# A nanobody against a Micromonospora DUF2267 protein

Target, a DUF2267 domain-containing protein from Micromonospora: MEYEQMIATVRQRADLGENEAVRSVQAVLSVLGERLAGQEADNLAAQLPERLNTSVTRNPQGRRWDIGDFLKHVGDREQVANADQVRLHAQAVLRTVAEALNDDERHDLLAQLPGGIIDLFGVPTPRG

Starting nanobody: QVQLQESGGGLVQAGGSLRLSCAASGNTSSIFWTGWYRQAPGKEREFVAGIYGSRTSYADSVKGRFTISRDNAKNTVYLQMNSLKPEDTAVYYCAAILSEGFAAYWGQGTQVTVSS

Backbone model:
Amino acid sequence: MEYEQMIATVRQRADLGENEAVRSVQAVLSVLGERLAGQEADNLAAQLPERLNTSVTRNPQGRRWDIGDFLKHVGDREQVANADQVRLHAQAVLRTVAEALNDDERHDLLAQLPGGIIDLFGVPTPRG
Amino acid sequence: QVQLQESGGGLVQAGGSLRLSCAASGNTSSIFWTGWYRQAPGKEREFVAGIYGSRTSYADSVKGRFTISRDNAKNTVYLQMNSLKPEDTAVYYCAAILSEGFAAYWGQGTQVTVSS
Repeated sequence: MEYEQMIATVRQRADLGENEAVRSVQAVLSVLGERLAGQEADNLAAQLPERLNTSVTRNPQGRRWDIGDFLKHVGDREQVANADQVRLHAQAVLRTVAEALNDDERHDLLAQLPGGIIDLFGVPTPRG
Repeated sequence: QVQLQESGGGLVQAGGSLRLSCAASGNTSSIFWTGWYRQAPGKEREFVAGIYGSRTSYADSVKGRFTISRDNAKNTVYLQMNSLKPEDTAVYYCAAILSEGFAAYWGQGTQVTVSS
């Protein structure tokens, strides 16, 4: 998936302007990269467009963020205070990133994430 | 939509075994990923094991003791849990992610309690 297509898809899914979408993509990739352990951040970055792969921040041990910490860090980095908007941005970016990965890398990514973050890769099941 | 139903939980002594089942119904041909997660009180649901096609992955804490498998004819994913420890006590959930839209569906959970 090319850079321009990825940004356009996020703009459509999150109803964002171009600058806001770039900020959201960069923020989510940065926080996601720090959440991943071992080589998974490098593997993720290798499948992204060159203009985005440097946004993946590394932490060798991986941060053990739950969904609340994850979204707080995304909001801080994209400079958005509204938690519901941050969640929508994160969902849009993670779905778009998952579509760009091959099946093996998608499997490896999903195997590192807790259930709360897994919900961000798809439309959440309605909660009674 | 997909519905998931876990079964096979219960009380077992340390060193024992259980087999969990995750039976899927509905649009099961779209399932891309099935994973087992577990949740101890006060904690987030953590990854246990996952399967896509013939590829499997395991959390380090269960590797060598748990085996995930799938019976496509029954639309059922299994988690064989051997050499159980008190630390394995949790509610176990299965989750499925569909290939279209990556929608995530969860079962209701099944309790596993391992006594010393």

The site was mostly helical. The binder's CDR1 loop lay against target Arg106, His107, Leu110 and Ala111, while CDR2 faced His107 and the acidic Asp103, Asp104 and Asp108. CDR3 reached target Ala98, Glu99 and Phe121, and framework residues covered the stretch around Gly115 and Asp119. All structures and outcomes here came from computer prediction, with no laboratory measurement behind them.

## CDR3 and the neighbours of target His107

Trial 1 made T56V+F102L in the starting design, the first template. Binder Thr56 had grazed target His107, and Phe102 had rested against target Ala98, Glu99, Arg106 and Phe121. The variant ranked higher and became the template. Leu102 kept these partners except Phe121, while Val56 remained peripheral. Binder Trp33 gained a hydrogen bond to His107, though contacts elsewhere were lost. The smaller leucine may have fitted the helix better, but the two substitutions were not tested separately.

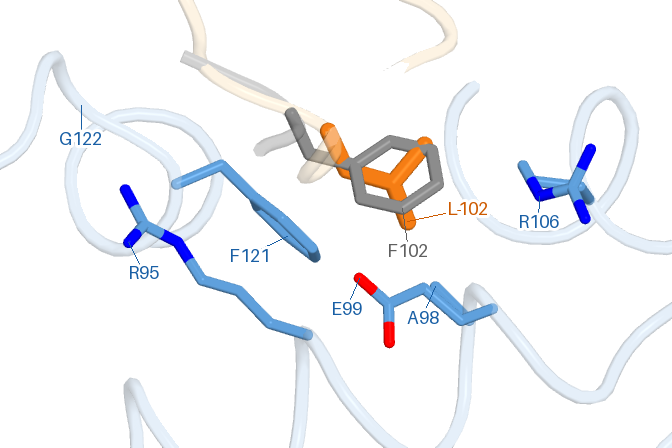
F102L near target Ala98, Glu99, Arg106 and Phe121, with the old side chain gray, the new one orange and target residues blue. Each close-up shows one of several predicted models, with close polar atoms joined by dashes; only those that persist from model to model count as bonds in the text.

Trial 2 introduced S57N+A103L. Binder Ser57 had hydrogen-bonded to target His107, and Ala103 had brushed target Phe121. The pair scored far below the template and was dropped. No reliable complex was predicted, so new contacts could not be read; either larger side chain might have crowded the interface.

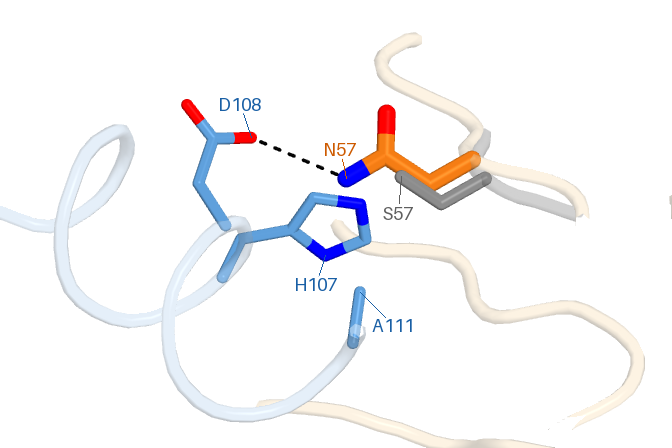
S57N beside target His107, Asp108 and Ala111.

In trial 3, G101S+L102F changed binder Gly101, which had lightly touched target Arg95 and Glu99, and Leu102, which had lain against Ala98, Glu99 and Arg106. This variant came out far behind in the prediction, and the template stayed. Phe102 regained target Phe121, Ser101 only skimmed Arg95, and binder Trp33 lost its bond to target His107. The result fitted a preference for leucine at 102, although losing glycine's backbone flexibility could also have mattered.

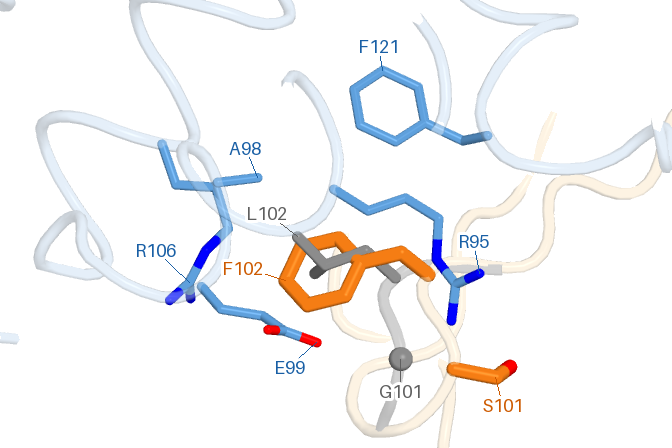
G101S+L102F with target Arg95, Glu99, Arg106 and Phe121.

## CDR2 and the acidic patch

Trial 4 combined Y52F+R55Y+S57A. Binder Tyr52 had hydrogen-bonded to target Asp103, Arg55 had formed a salt bridge with target Asp108, and Ser57 had bonded to target His107. The combination ranked far lower and was discarded. Its placement was uncertain, but removing two hydroxyls and a positive charge plausibly left CDR2 poorly matched to this polar surface.

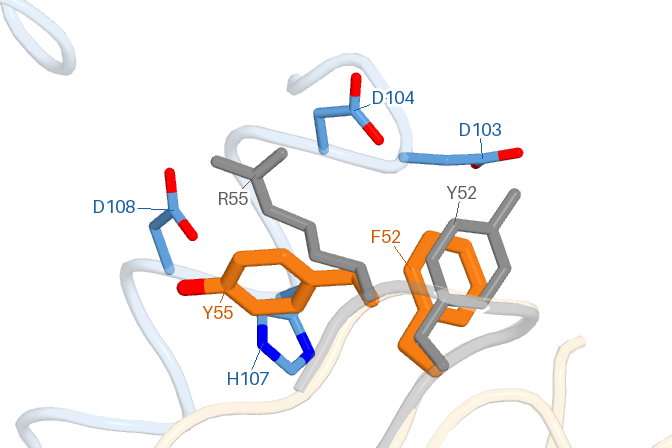
Y52F+R55Y overlaid on the template's pose, near target Asp103, Asp104, His107 and Asp108.

Trial 5 made R55N+A103T+A104S. Besides its salt bridge, binder Arg55 had leaned on target Asp104 and His107. Binder Ala103 had just reached target Phe121, and Ala104 had skimmed Ile118, Gly122 and Val123. The template stayed far ahead in the prediction, and the variant had no dependable binding geometry. A short, neutral asparagine probably could not replace arginine among the aspartates, though the alanine substitutions may have contributed.

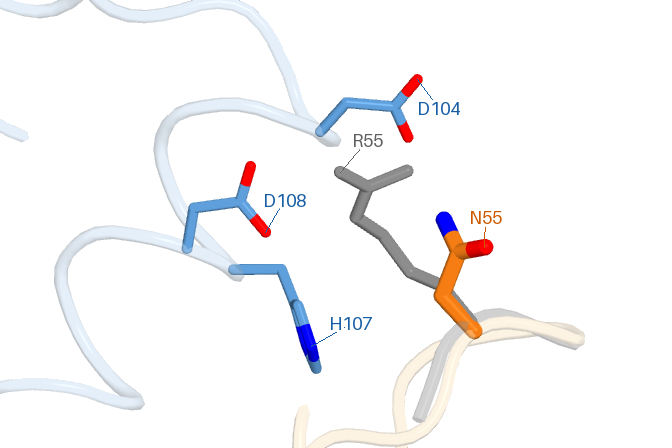
R55N superimposed on the template's pose, with target Asp104, His107 and Asp108.

## The CDR3 rim

Trial 6 introduced S99Q+A103D. Binder Ser99 had made no consistent target contact, and Ala103 only a marginal one with target Phe121. The variant scored above the template and replaced it. The binder's new Asp103 formed a salt bridge with target Arg95, which also bonded to the backbone of binder Gly101. Gln99 merely brushed target Asp103 and Arg106, and binder Arg55 recovered a salt bridge to target Asp104. The new charge pair at the rim seemed the likeliest explanation, although Gln99 may have helped.

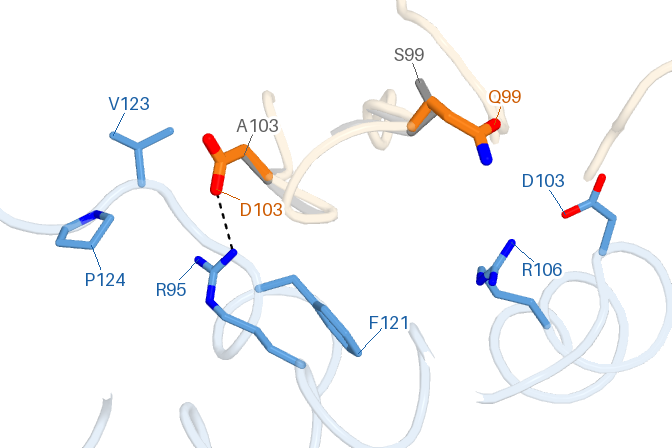
S99Q+A103D near target Arg95, Asp103, Arg106 and Phe121.

## The loops along the target's His107 helix

Trial 7 tested R55Y+S57Q+Y105F. Binder Arg55 had bridged target Asp104 and Asp108, Ser57 had bonded to target His107, and Tyr105 had lacked a regular partner. The result ranked far lower and was not kept. The complex could not be modelled with confidence, and the lost positive charge was again a plausible cause.

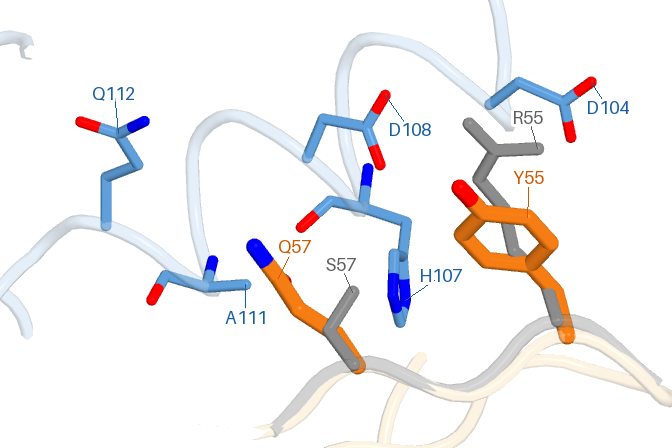
R55Y+S57Q laid onto the template's pose, beside target Asp104, His107 and Asp108.

Trial 8 made F32Q+G50N+R55N. Binder Phe32 had covered target Asp103, Arg106 and Leu110, Gly50 had grazed His107, and Arg55 had paired with Asp104 and Asp108. Scoring far below the template, this variant was also set aside. It had no trustworthy pose; giving up both aromatic packing and charge pairing may have been too costly.

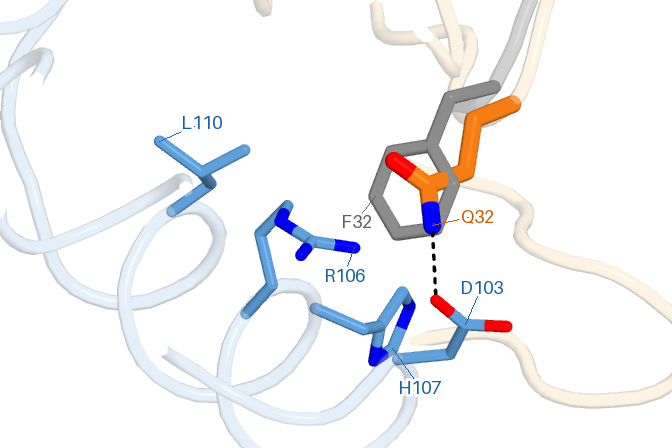
F32Q with target Asp103, Arg106, His107 and Leu110.

In trial 9, Y52F+I97F altered binder Tyr52, which had bonded to target Asp103 and lain against His107, and Ile97, which had contacted target Leu110 and Ile118. The pair came out far behind in the prediction and was dropped. Without a reliable structure, the missing hydroxyl and the extra bulk at 97 were only possible explanations.

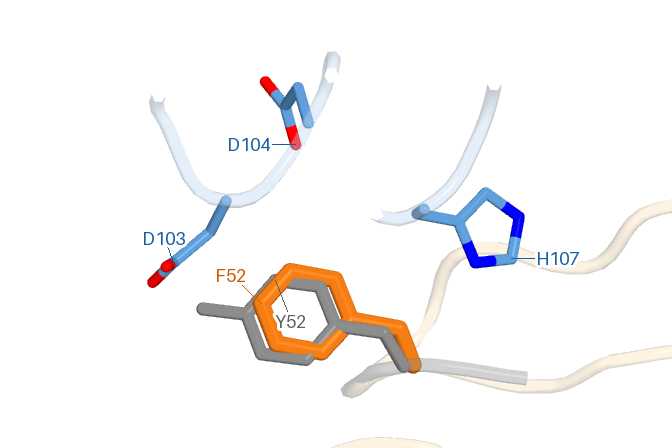
Y52F beside target Asp103, Asp104 and His107.

Trial 10 introduced G50T+Y105K. Binder Gly50 had been in faint contact with target His107, while Tyr105 had held no steady contact. The variant ranked about level with the template, which was retained. Thr50 hydrogen-bonded to His107, and Lys105 found no lasting partner. Binder Tyr37 gained a bond to the backbone of target Ala111, Phe47 met target Gln112, and Tyr52 switched its bond from target Asp103 to Asp104. Lost packing against target Leu110 and Gly115 may have offset the gains.

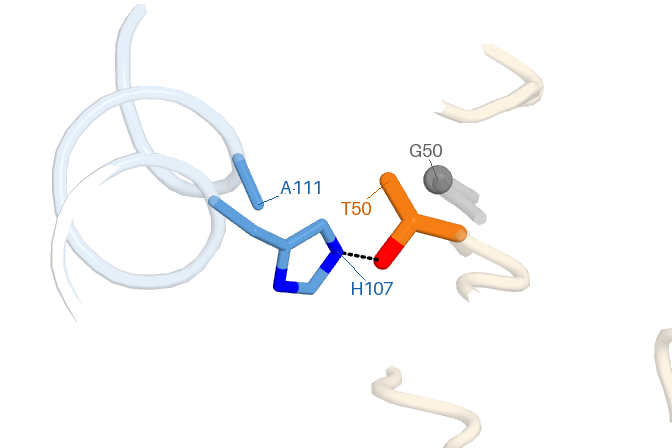
G50T near target His107 and Ala111.

Trial 11 combined G50T+Y52F+I97F. In the template, binder Gly50 had skimmed target His107, Tyr52 had bonded to target Asp103, and Ile97 had rested on Leu110 and Ile118. The combination ranked higher and became the template. Thr50 bonded to His107, Phe52 lay against target Asp103 and His107, and Phe97 met Ile118. The framework contacts gained in trial 10 reappeared, while packing on Leu110 was lost.

Only G50T separated this variant from trial 9, so threonine turned an unfavourable pair into part of a favourable set. Its hydrogen bond may have settled the binder in a position that accommodated the two phenylalanines.

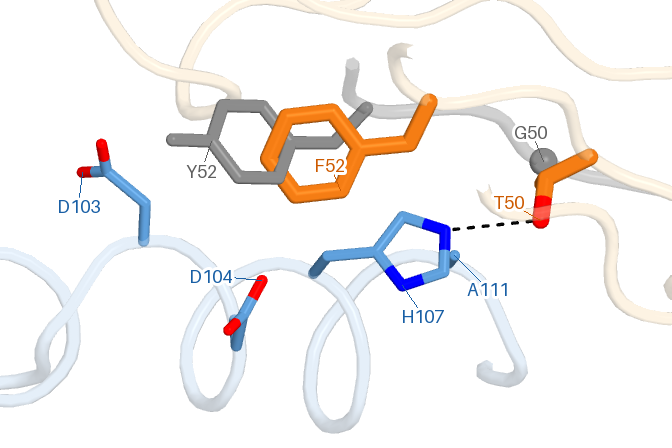
G50T+Y52F with target Asp103, Asp104, His107 and Ala111.

## Pairs across CDR2 and CDR3

Trial 12 made S57H+F97N. By then binder Ser57 only brushed target His107, while Phe97 sat against target Ile118. The variant scored far below the template and was rejected. No convincing pose emerged. Polar asparagine was probably a poor partner for isoleucine, and histidine may have fitted badly at 57.

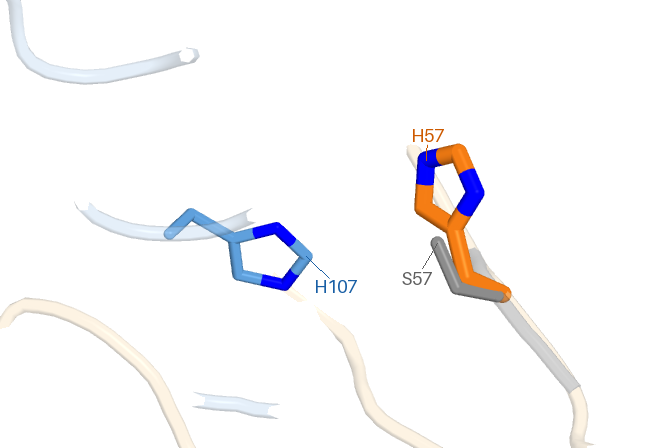
S57H overlaid on the template's pose, next to target His107.

Trial 13 tested R55H+A104K. Binder Arg55 had bridged target Asp104 and Asp108, and Ala104 had lightly touched target Ile118 and Asp119. The template ranked far higher and stayed. The variant's placement was unresolved, but histidine, shorter and mostly neutral, was unlikely to sustain both bridges. Lysine's bulk could also have interfered.

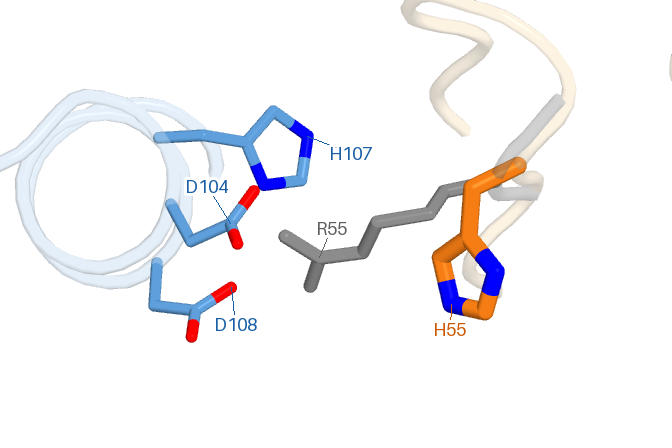
R55H superimposed on the template's pose, with target Asp104, His107 and Asp108.

Trial 14 introduced T50S+D103Q. Binder Thr50 had bonded to target His107, and binder Asp103 had paired with target Arg95. This variant came out far behind in the prediction and was not adopted. Its contacts could not be assigned. Serine kept the hydroxyl but lacked threonine's methyl group, and glutamine lacked the negative charge; either loss might have been responsible.

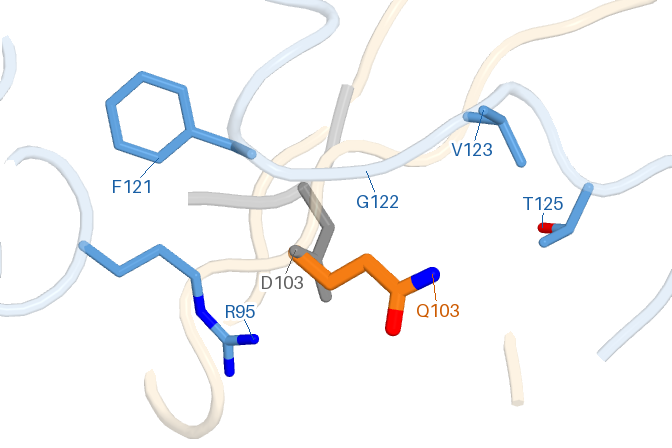
D103Q near target Arg95, Phe121, Gly122 and Val123.

Trial 15 made T50N+L102I. Binder Thr50 had bonded to target His107, while Leu102 had nestled against target Arg95, Glu99 and Arg106 and shared a backbone hydrogen bond with Gly122. The pair ranked far lower, leaving the template unchanged. The predicted complex was unreliable. Asparagine may have misplaced the hydrogen-bonding group, or isoleucine's branching near the backbone may have distorted CDR3.

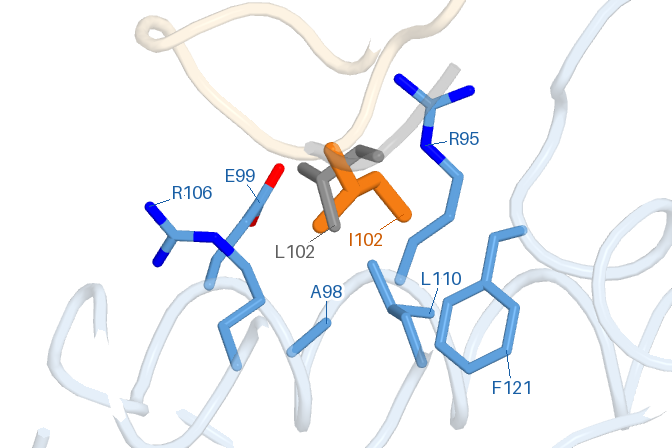
L102I with target Arg95, Ala98, Glu99 and Arg106.

## The whole interface

The best design came from trial 11 and carried G50T+Y52F+T56V+I97F+S99Q+F102L+A103D. It ranked far higher than the start, and its interface was predicted with confidence.

Final nanobody: QVQLQESGGGLVQAGGSLRLSCAASGNTSSIFWTGWYRQAPGKEREFVATIFGSRVSYADSVKGRFTISRDNAKNTVYLQMNSLKPEDTAVYYCAAFLQEGLDAYWGQGTQVTVSS

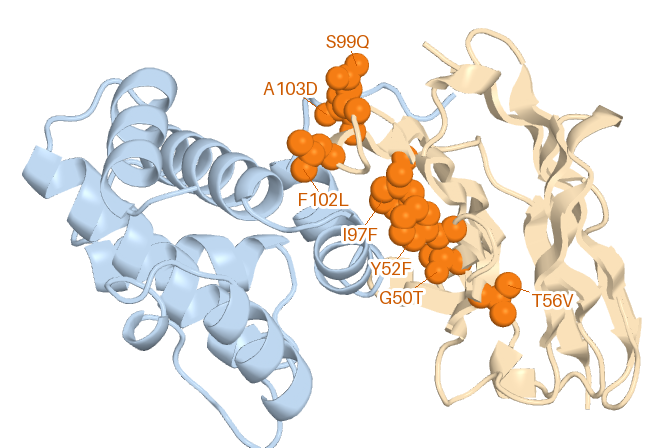
The final complex, with the target pale blue, the binder pale orange and side chains that differ from the start as orange spheres.

The predictions favoured complementary charges at two places: binder Arg55 against target Asp104 and Asp108, and binder Asp103 against target Arg95. Around target His107 they favoured a hydrogen-bonding Thr50 alongside aromatic Trp33 and Phe52. In CDR3 the preferred design placed hydrophobic Phe97 on target Ile118 and Leu102 against target Arg95, Glu99 and Arg106. The framework, never varied, also carried the modelled interface, with binder Tyr37 and Phe47 on target Ala111, and binder Arg45 and Trp106 on target Gly115 and Asp119.

The predictions disfavoured every variant that replaced binder Arg55, Ser57, Leu102 or Asp103, or put asparagine at 50 or 97, although each carried other substitutions too. They also argued against introducing the two phenylalanines at 52 and 97 without threonine at 50.